The target is thioredoxin from Mesangiospermae, the core group of flowering plants, and the binder is an 89-residue minibinder.

Target sequence: MGANFSMVESESGPSRVVIDFSATWCGPCQFIEPTFKELSSKYTNVDFVKIDVDELEAVAQEFAVEAMPTFIFVKKGKVVDKVVGARKDELQTKIEKHRT
Starting binder, the first template: EKRILATISRNNGGLIEMYVEKDKDGNEHLIIDVGGKILDYIMEFSPSQLARILLKLIAYRNKSDEEIIEAIEEEIEEIKEELEEEEEQ

Predicted starting complex, target first:
């Protein structure tokens, strides 16, 4: 019985996660990082994950990340949206859209 | 030095960090820091194995520290068992 290790997050419970796929060499990623941190403090019912795509390439491939930064929105274990690029207003708008 | 692979926020205000650092002999270690409790492994994981570990951390991020550590230890043990089976075949 391998329920806990399947990593089947979609089945195990409702949560709202924003995953920031970034790289240390990425200027736009550095540009939006303060906004990402500010939003994480504002929307405390949403969890925030930051992933280095060069170190964790298999995860980036699983989510079809092709450009940095990319923000993947997961709700109840399912990808429900994404933001490609350092688009501050779109990032906040989609957090607002999916936090409920 | 310290090479951060991922950070995960928790609802208790804490953080989980997954990073790599070298020991005095130059060998890389995977470090998983759960609320100040350190898991320390020789870094010999493939990108797909690192992904398995990270996804488990994300799924368990808001469980107790002990539950997170147990789940990660179990996942890594499964990874090692899979490697042993492949070598025996």

Every structure, contact and change in binding described here was computed by a model; none was measured in an experiment.

### Mutant 1: K56T

The change K56T, in the binder's first helix, left predicted affinity about where it was. K56 had no steady contact with the target, and neither did T56. Swapping a long, charged side chain for a short, polar one probably mattered little because position 56 takes no real part in the modelled interface. The template kept K56.

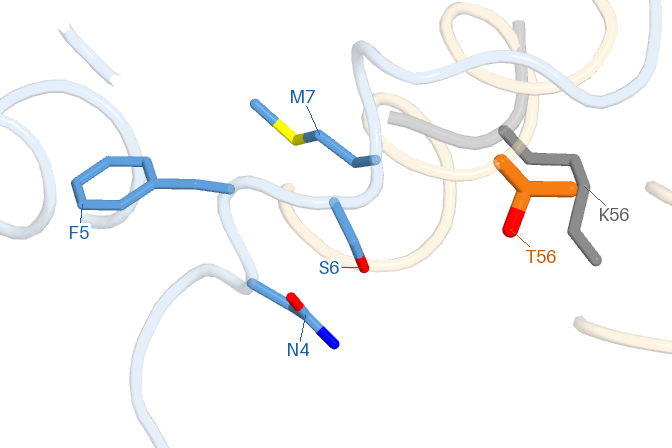
Close-up of K56T near target residues N4, F5, S6 and M7, with the old side chain in gray, the new one in orange and the target's residues in blue. Here and below, any dashes link polar atoms that lie close in one sampled model; some don't hold up in repeat predictions, and the text doesn't count them.

### Mutant 2: E78V

E78V, in the second helix, ranked level with the template. The site touched nothing on the target as glutamate and nothing as valine. Elsewhere, the backbone of binder A59 gained a hydrogen bond with the backbone of target M7, but the ranking did not move with it. The likely reason is again distance from the interface, and E78 stayed.

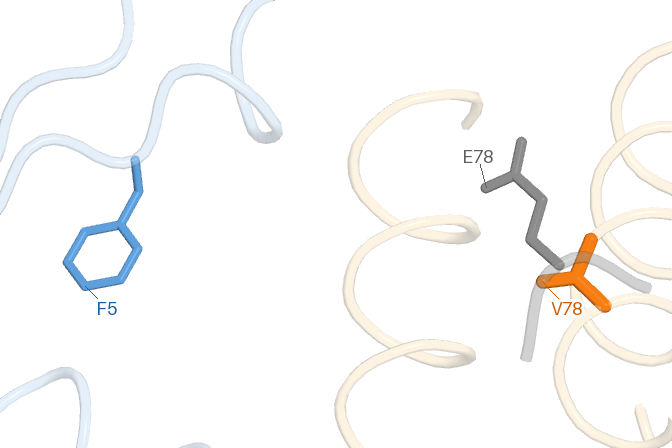
Close-up of E78V, with target residue F5.

### Mutant 3: L50H, L54I and E75K

This mutant combined L50H and L54I in the first helix with E75K in the second, and its predicted affinity fell sharply. In the template, L54 packed against target I51 and L56, L50 made light contact with E55 and L56, and E75 touched nothing. With all three changes, the model no longer settled on a definite placement for the binder, so there were no new contacts to compare. Polar histidine may suit the neighborhood of L56 less well than leucine did, but the three effects cannot be separated. The template was unchanged.

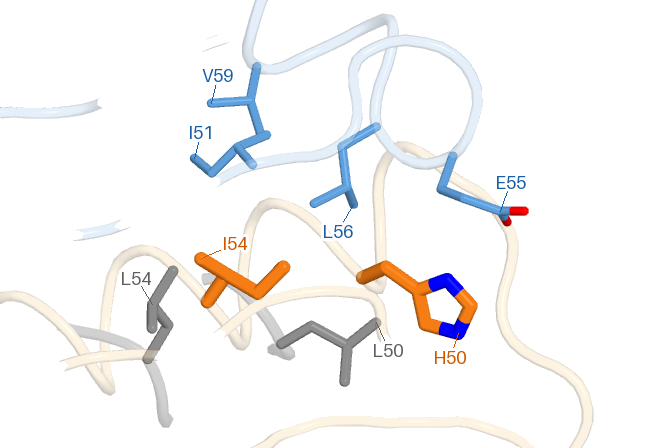
Close-up of L54I and L50H, with target residues I51, E55, L56 and V59.

### Mutant 4: L54Y and E74Y

L54Y, in the first helix, was paired with E74Y in the second, and the calculation strongly disfavored the pair. L54 had been nestled against target I51 and L56, while E74 had no steady contact. Once more the binder lost its well-defined placement. Tyrosine is bulkier than leucine and carries a polar hydroxyl, which may fit poorly beside those two aliphatic residues, though E74Y could have contributed. Both original residues were kept.

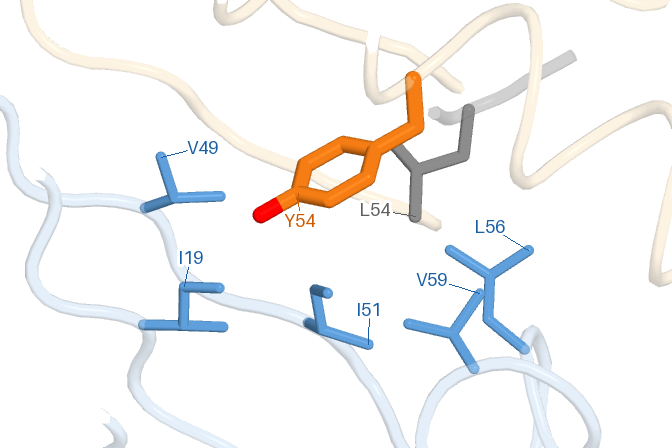
Close-up of L54Y, with target residues I19, V49, I51, L56 and V59.

### Mutant 5: A6I, K56V and Y60N

Here A6I, in the first strand, joined K56V and Y60N in the first helix. The mutant ranked far lower than the template. A6 had rested on target I51; K56 and Y60 had no steady contacts. The model gave no dependable placement afterward, so the contacts do not show which change did the damage. None of the three was carried forward.

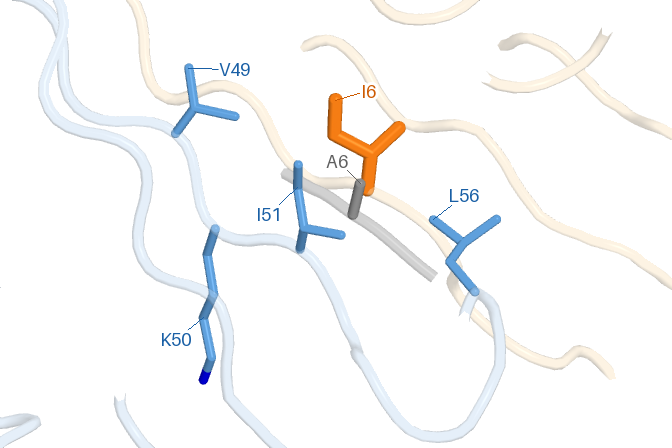
Close-up of A6I, with target residues V49, K50, I51 and L56.

### Mutant 6: P47Q

P47Q, at the start of the first helix, was predicted to strengthen binding. P47 had only packed against target E57. Q47 kept that contact, and its side chain added hydrogen bonds to the backbone of D54, E55 and E57. Glutamine's polar amide can form such bonds where proline's side chain cannot, which probably explains the gain. Nearby, N11 also picked up contacts with T44 and V46, while S9 and N62 each lost a side-chain hydrogen bond. Q47 entered the template.

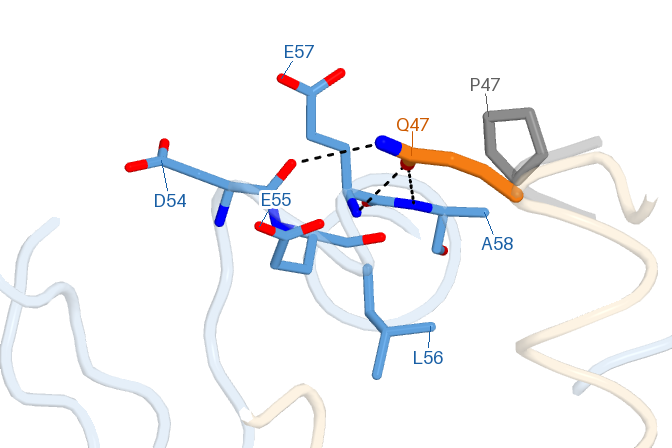
Close-up of P47Q, with target residues D54, E55, L56, E57 and A58.

### Mutant 7: R3H, N11D and A59Q

Built on the Q47 template, this mutant carried R3H in the first strand, N11D in the loop after it and A59Q late in the first helix. Predicted affinity fell. H3 still reached E55 and added a hydrogen bond to D52, but the salt bridge between R3 and E55 was gone. N11 had bonded through its side chain to the backbone of T44 and V46; D11 lost those bonds and put a negative charge near target D47. Q59 gained contact with M7. Repulsion between D11 and D47 is a plausible cause, but the changes came as a set. The template stood.

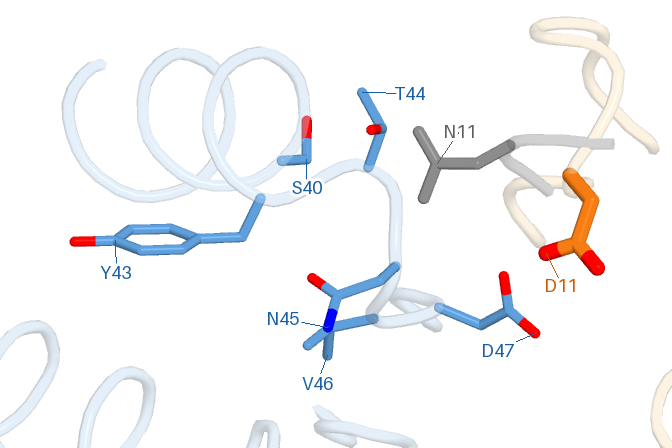
Close-up of N11D, with target residues S40, Y43, T44, N45, V46 and D47.

### Mutant 8: R10K, A51V and N62S

R10K at the end of the first strand, A51V in the first helix and N62S in the loop beyond it together made no real difference to predicted binding. K10 kept the slight contact with D47 that R10 had made. V51 settled more firmly against target A58 and V59, whereas S62 gave up N62's hydrogen bond to S15. The small gain and the small loss may have offset each other. The template stayed as it was.

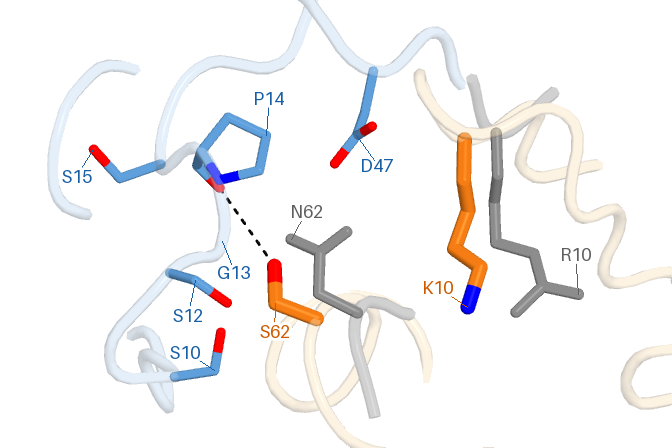
Close-up of N62S and R10K, with target residues S10, S12, G13, P14, S15 and D47.

### Mutant 9: R61K

R61K, in the loop after the first helix, was predicted to diminish binding. K61 preserved the salt bridge to target D47 but lost R61's hydrogen bond to S15 and its packing on V17. N11 also lost its side-chain contacts with T44 and V46. Lysine carries the same charge as arginine but has fewer groups for hydrogen bonding, which may account for the drop. R61 remained.

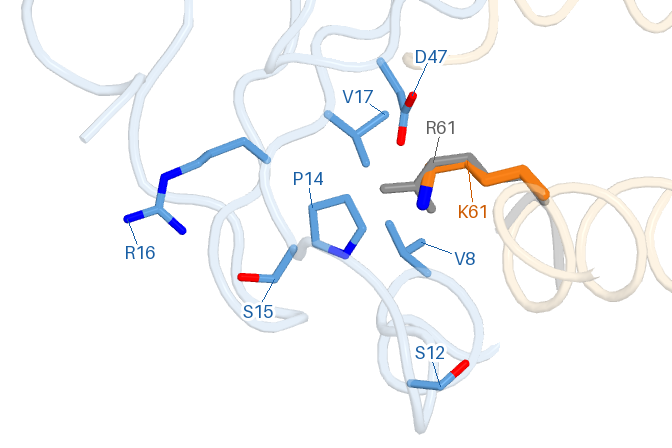
Close-up of R61K, with target residues V8, S12, P14, S15, R16, V17 and D47.

### Mutant 10: R3E, R10E and N11D

All three changes added negative charge: R3E and R10E in the first strand, N11D in the following loop. The mutant ranked far below the template. R3 had held a salt bridge to target E55, R10 had brushed D47, and N11 had bonded to the T44–D47 stretch. The model found no reliable placement for the mutant. Repulsion from the acidic residues E55 and D47 is the likely reason, though no single change can be blamed. The template was retained.

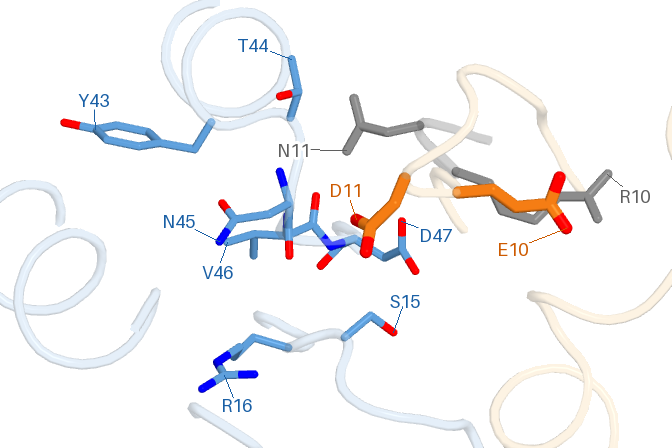
Close-up of N11D and R10E, with the mutant laid onto the earlier design's pose, and target residues S15, R16, Y43, T44, N45, V46 and D47.

### Mutant 11: Q47P, R61K and N62D

This mutant put proline back at position 47 and added R61K and N62D in the loop after the first helix. The calculation placed it far lower. P47 lost all the hydrogen bonds of Q47 and kept only a faint contact with A58. K61 held its salt bridge to D47 but not the bond to S15, and D62 replaced N62's bond to S15 with a negative charge near D47. Lost hydrogen bonding probably contributed, in shares that cannot be assigned. Nothing was carried forward.

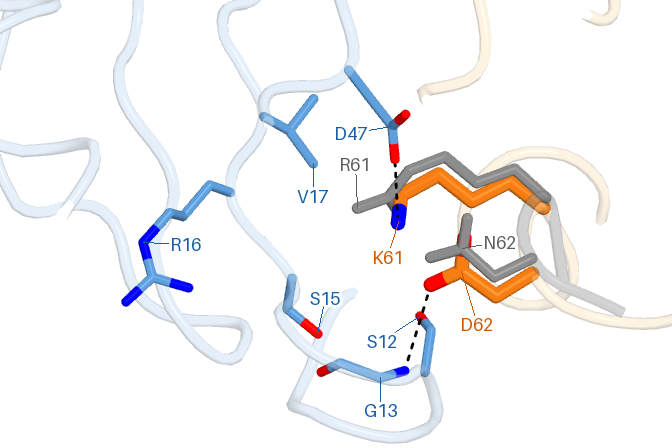
Close-up of R61K and N62D, with target residues S12, G13, S15, R16, V17 and D47.

### Mutant 12: T7F, Q47P and R52K

T7F in the first strand was tested with Q47P and R52K in the first helix, and predicted affinity again dropped steeply. F7 kept the strand's backbone pairing with target K50 and added packing on it. Position 52 touched nothing before or after. P47 still lay against E57 but lacked the hydrogen bonds of Q47, a loss that may have outweighed the extra contact from F7. The template kept T7, Q47 and R52.

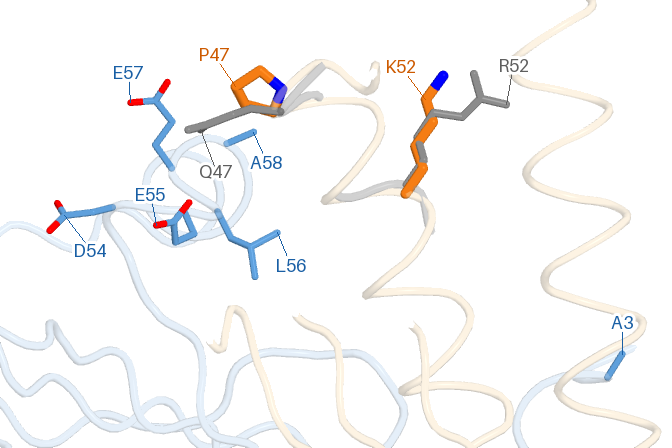
Close-up of Q47P and R52K, with target residues A3, D54, E55, L56, E57 and A58.

### Mutant 13: S9W and N11S

With S9W in the first strand and N11S in the loop after it, the mutant ranked higher than the template. W9 kept the backbone pairing with target F48 and spread its side chain over F36, K37, S40, F48 and K50. S11 gave up N11's bonds to the backbone of T44 and V46, but it still bonded to D47 and now packed on P14. Tryptophan's large aromatic surface suits a patch containing two phenylalanines, a likely source of the gain, although N11S was never tested alone. Both changes joined the template.

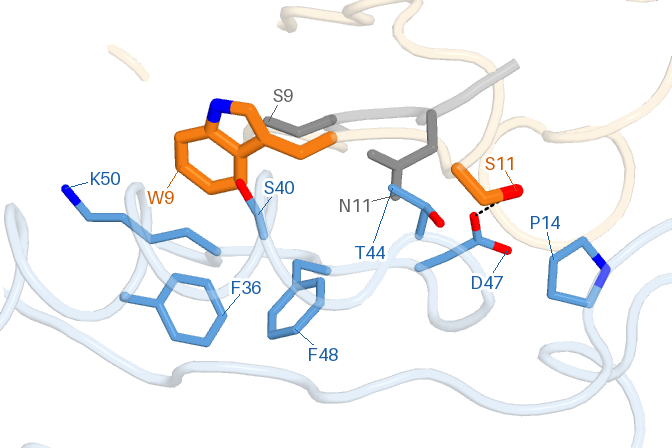
Close-up of N11S and S9W, with target residues P14, F36, S40, T44, D47, F48 and K50.

### Mutant 14: L55F

L55F, in the first helix, brought no meaningful shift in predicted affinity. L55 had packed on target M7; F55 turned to V59 and F63 instead. L5 and L50 gained contact with L56, while R3 lost its packing on E55. One hydrophobic contact seems to have been exchanged for another of similar worth. L55 stayed in the template.

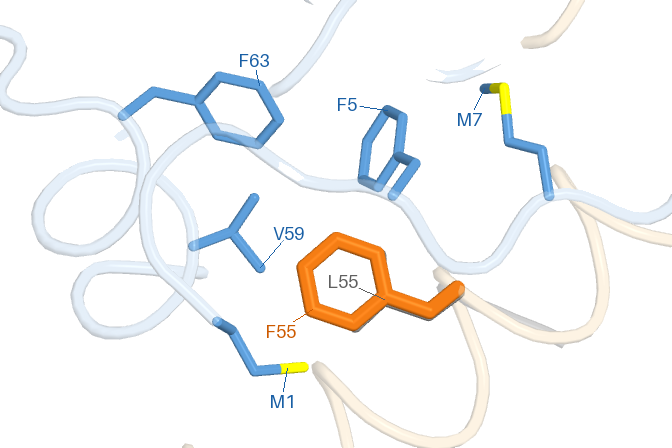
Close-up of L55F, with target residues M1, F5, M7, V59 and F63.

### Mutant 15: A59E

A59E, near the end of the first helix, was predicted to bind about as well as the template. A59 had only grazed target M7, E9, S10 and E11, and E59 made similarly light contact with M7, E9 and S10. The site is probably too marginal for the added charge to count for much. A59 was kept.

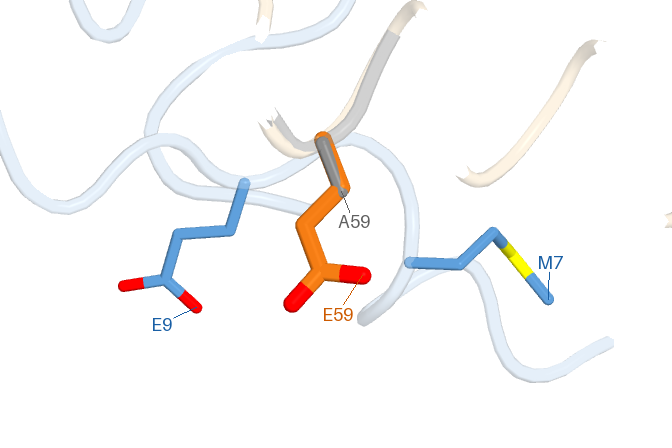
Close-up of A59E, with target residues M7 and E9.

### Mutant 16: V20R, L55F and R61I

V20R in the second strand, L55F in the first helix and R61I in the loop after it were predicted, together, to boost binding. F55 packed on target N4, V59 and F63. I61 lost R61's salt bridge to D47 and its hydrogen bonds to the backbone of V8 and P14, but rested on P14 and D47. Position 20 had no steady contact either way. L55F alone had been neutral, so the gain came from the other changes or from the combination. Isoleucine's greasy side chain may suit P14, but the contacts do not settle the matter. All three changes entered the template.

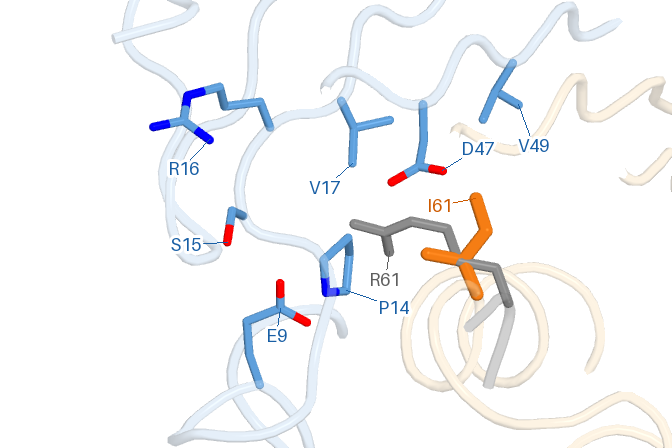
Close-up of R61I, with target residues E9, P14, S15, R16, V17, D47 and V49.

### Mutant 17: L5I and A6L

L5I and A6L, neighbors in the first strand, left the ranking essentially unchanged. I5 reproduced L5's backbone pairing with target D52 and its packing on E55 and L56. L6 made only slight contact with K50, much as A6 had with K50, I51 and L56. R20 gained a salt bridge to E55, yet predicted affinity did not follow. Leucine and isoleucine are alike in size and greasiness, which fits the flat result at position 5. The template was left alone.

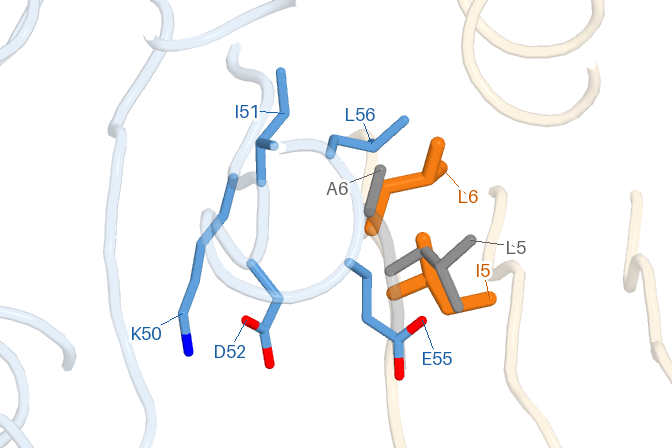
Close-up of L5I and A6L, with target residues K50, I51, D52, E55 and L56.

### The best design

The best design overall was mutant 16, which carries P47Q, S9W, N11S, V20R, L55F and R61I. Its predicted affinity is far above that of the starting binder.

Final binder sequence: EKRILATIWRSNGGLIEMYREKDKDGNEHLIIDVGGKILDYIMEFSQSQLARILFKLIAYINKSDEEIIEAIEEEIEEIKEELEEEEEQ

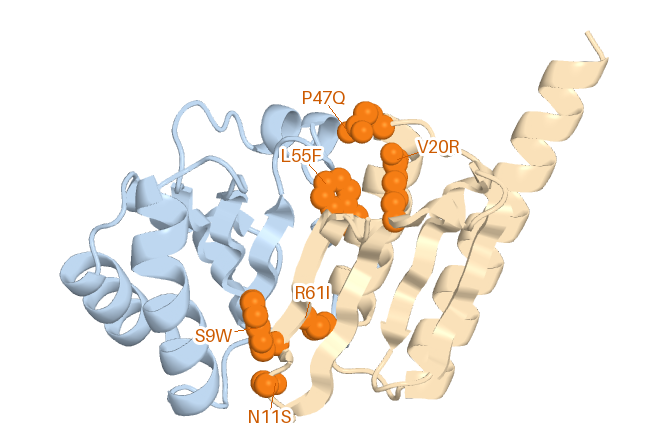
The whole final complex, with the target in pale blue, the binder in pale orange and the side chains that differ from the start shown as orange spheres.

### What this target wants from a binder

The predictions favor a binder whose first strand pairs with the target's F48–D52 strand through backbone hydrogen bonds, as L5, T7 and W9 do. At position 9, a large aromatic side chain is favored for covering F36 and F48, though that evidence includes N11S. At position 5, leucine and isoleucine appear interchangeable.

At position 47, a side chain that can hydrogen-bond to the backbone around E55 and E57 is preferred. This is the best-supported lesson: P47Q helped on its own, and both mutants that restored proline ranked far lower, albeit with other changes present.

The first helix should offer greasy side chains to I51, L56, V59 and F63. Leucines at 50 and 54 serve this purpose, and the mutants that replaced them did badly, always in company. Phenylalanine at 55 is acceptable and part of the best design, but showed no benefit alone.

Near E55 and D47, added negative charge is best avoided: every mutant with a new acid at 3, 10, 11 or 62 ranked lower, though never through a single change. Arginine at 3 matches E55 well. At 61, arginine outranked lysine, yet isoleucine appeared in the best design, so a salt bridge to D47 seems dispensable there.

Finally, changes at sites with little or no target contact, such as 56, 59 and 78, did little when made alone. The predictions favor spending changes where the binder meets the target.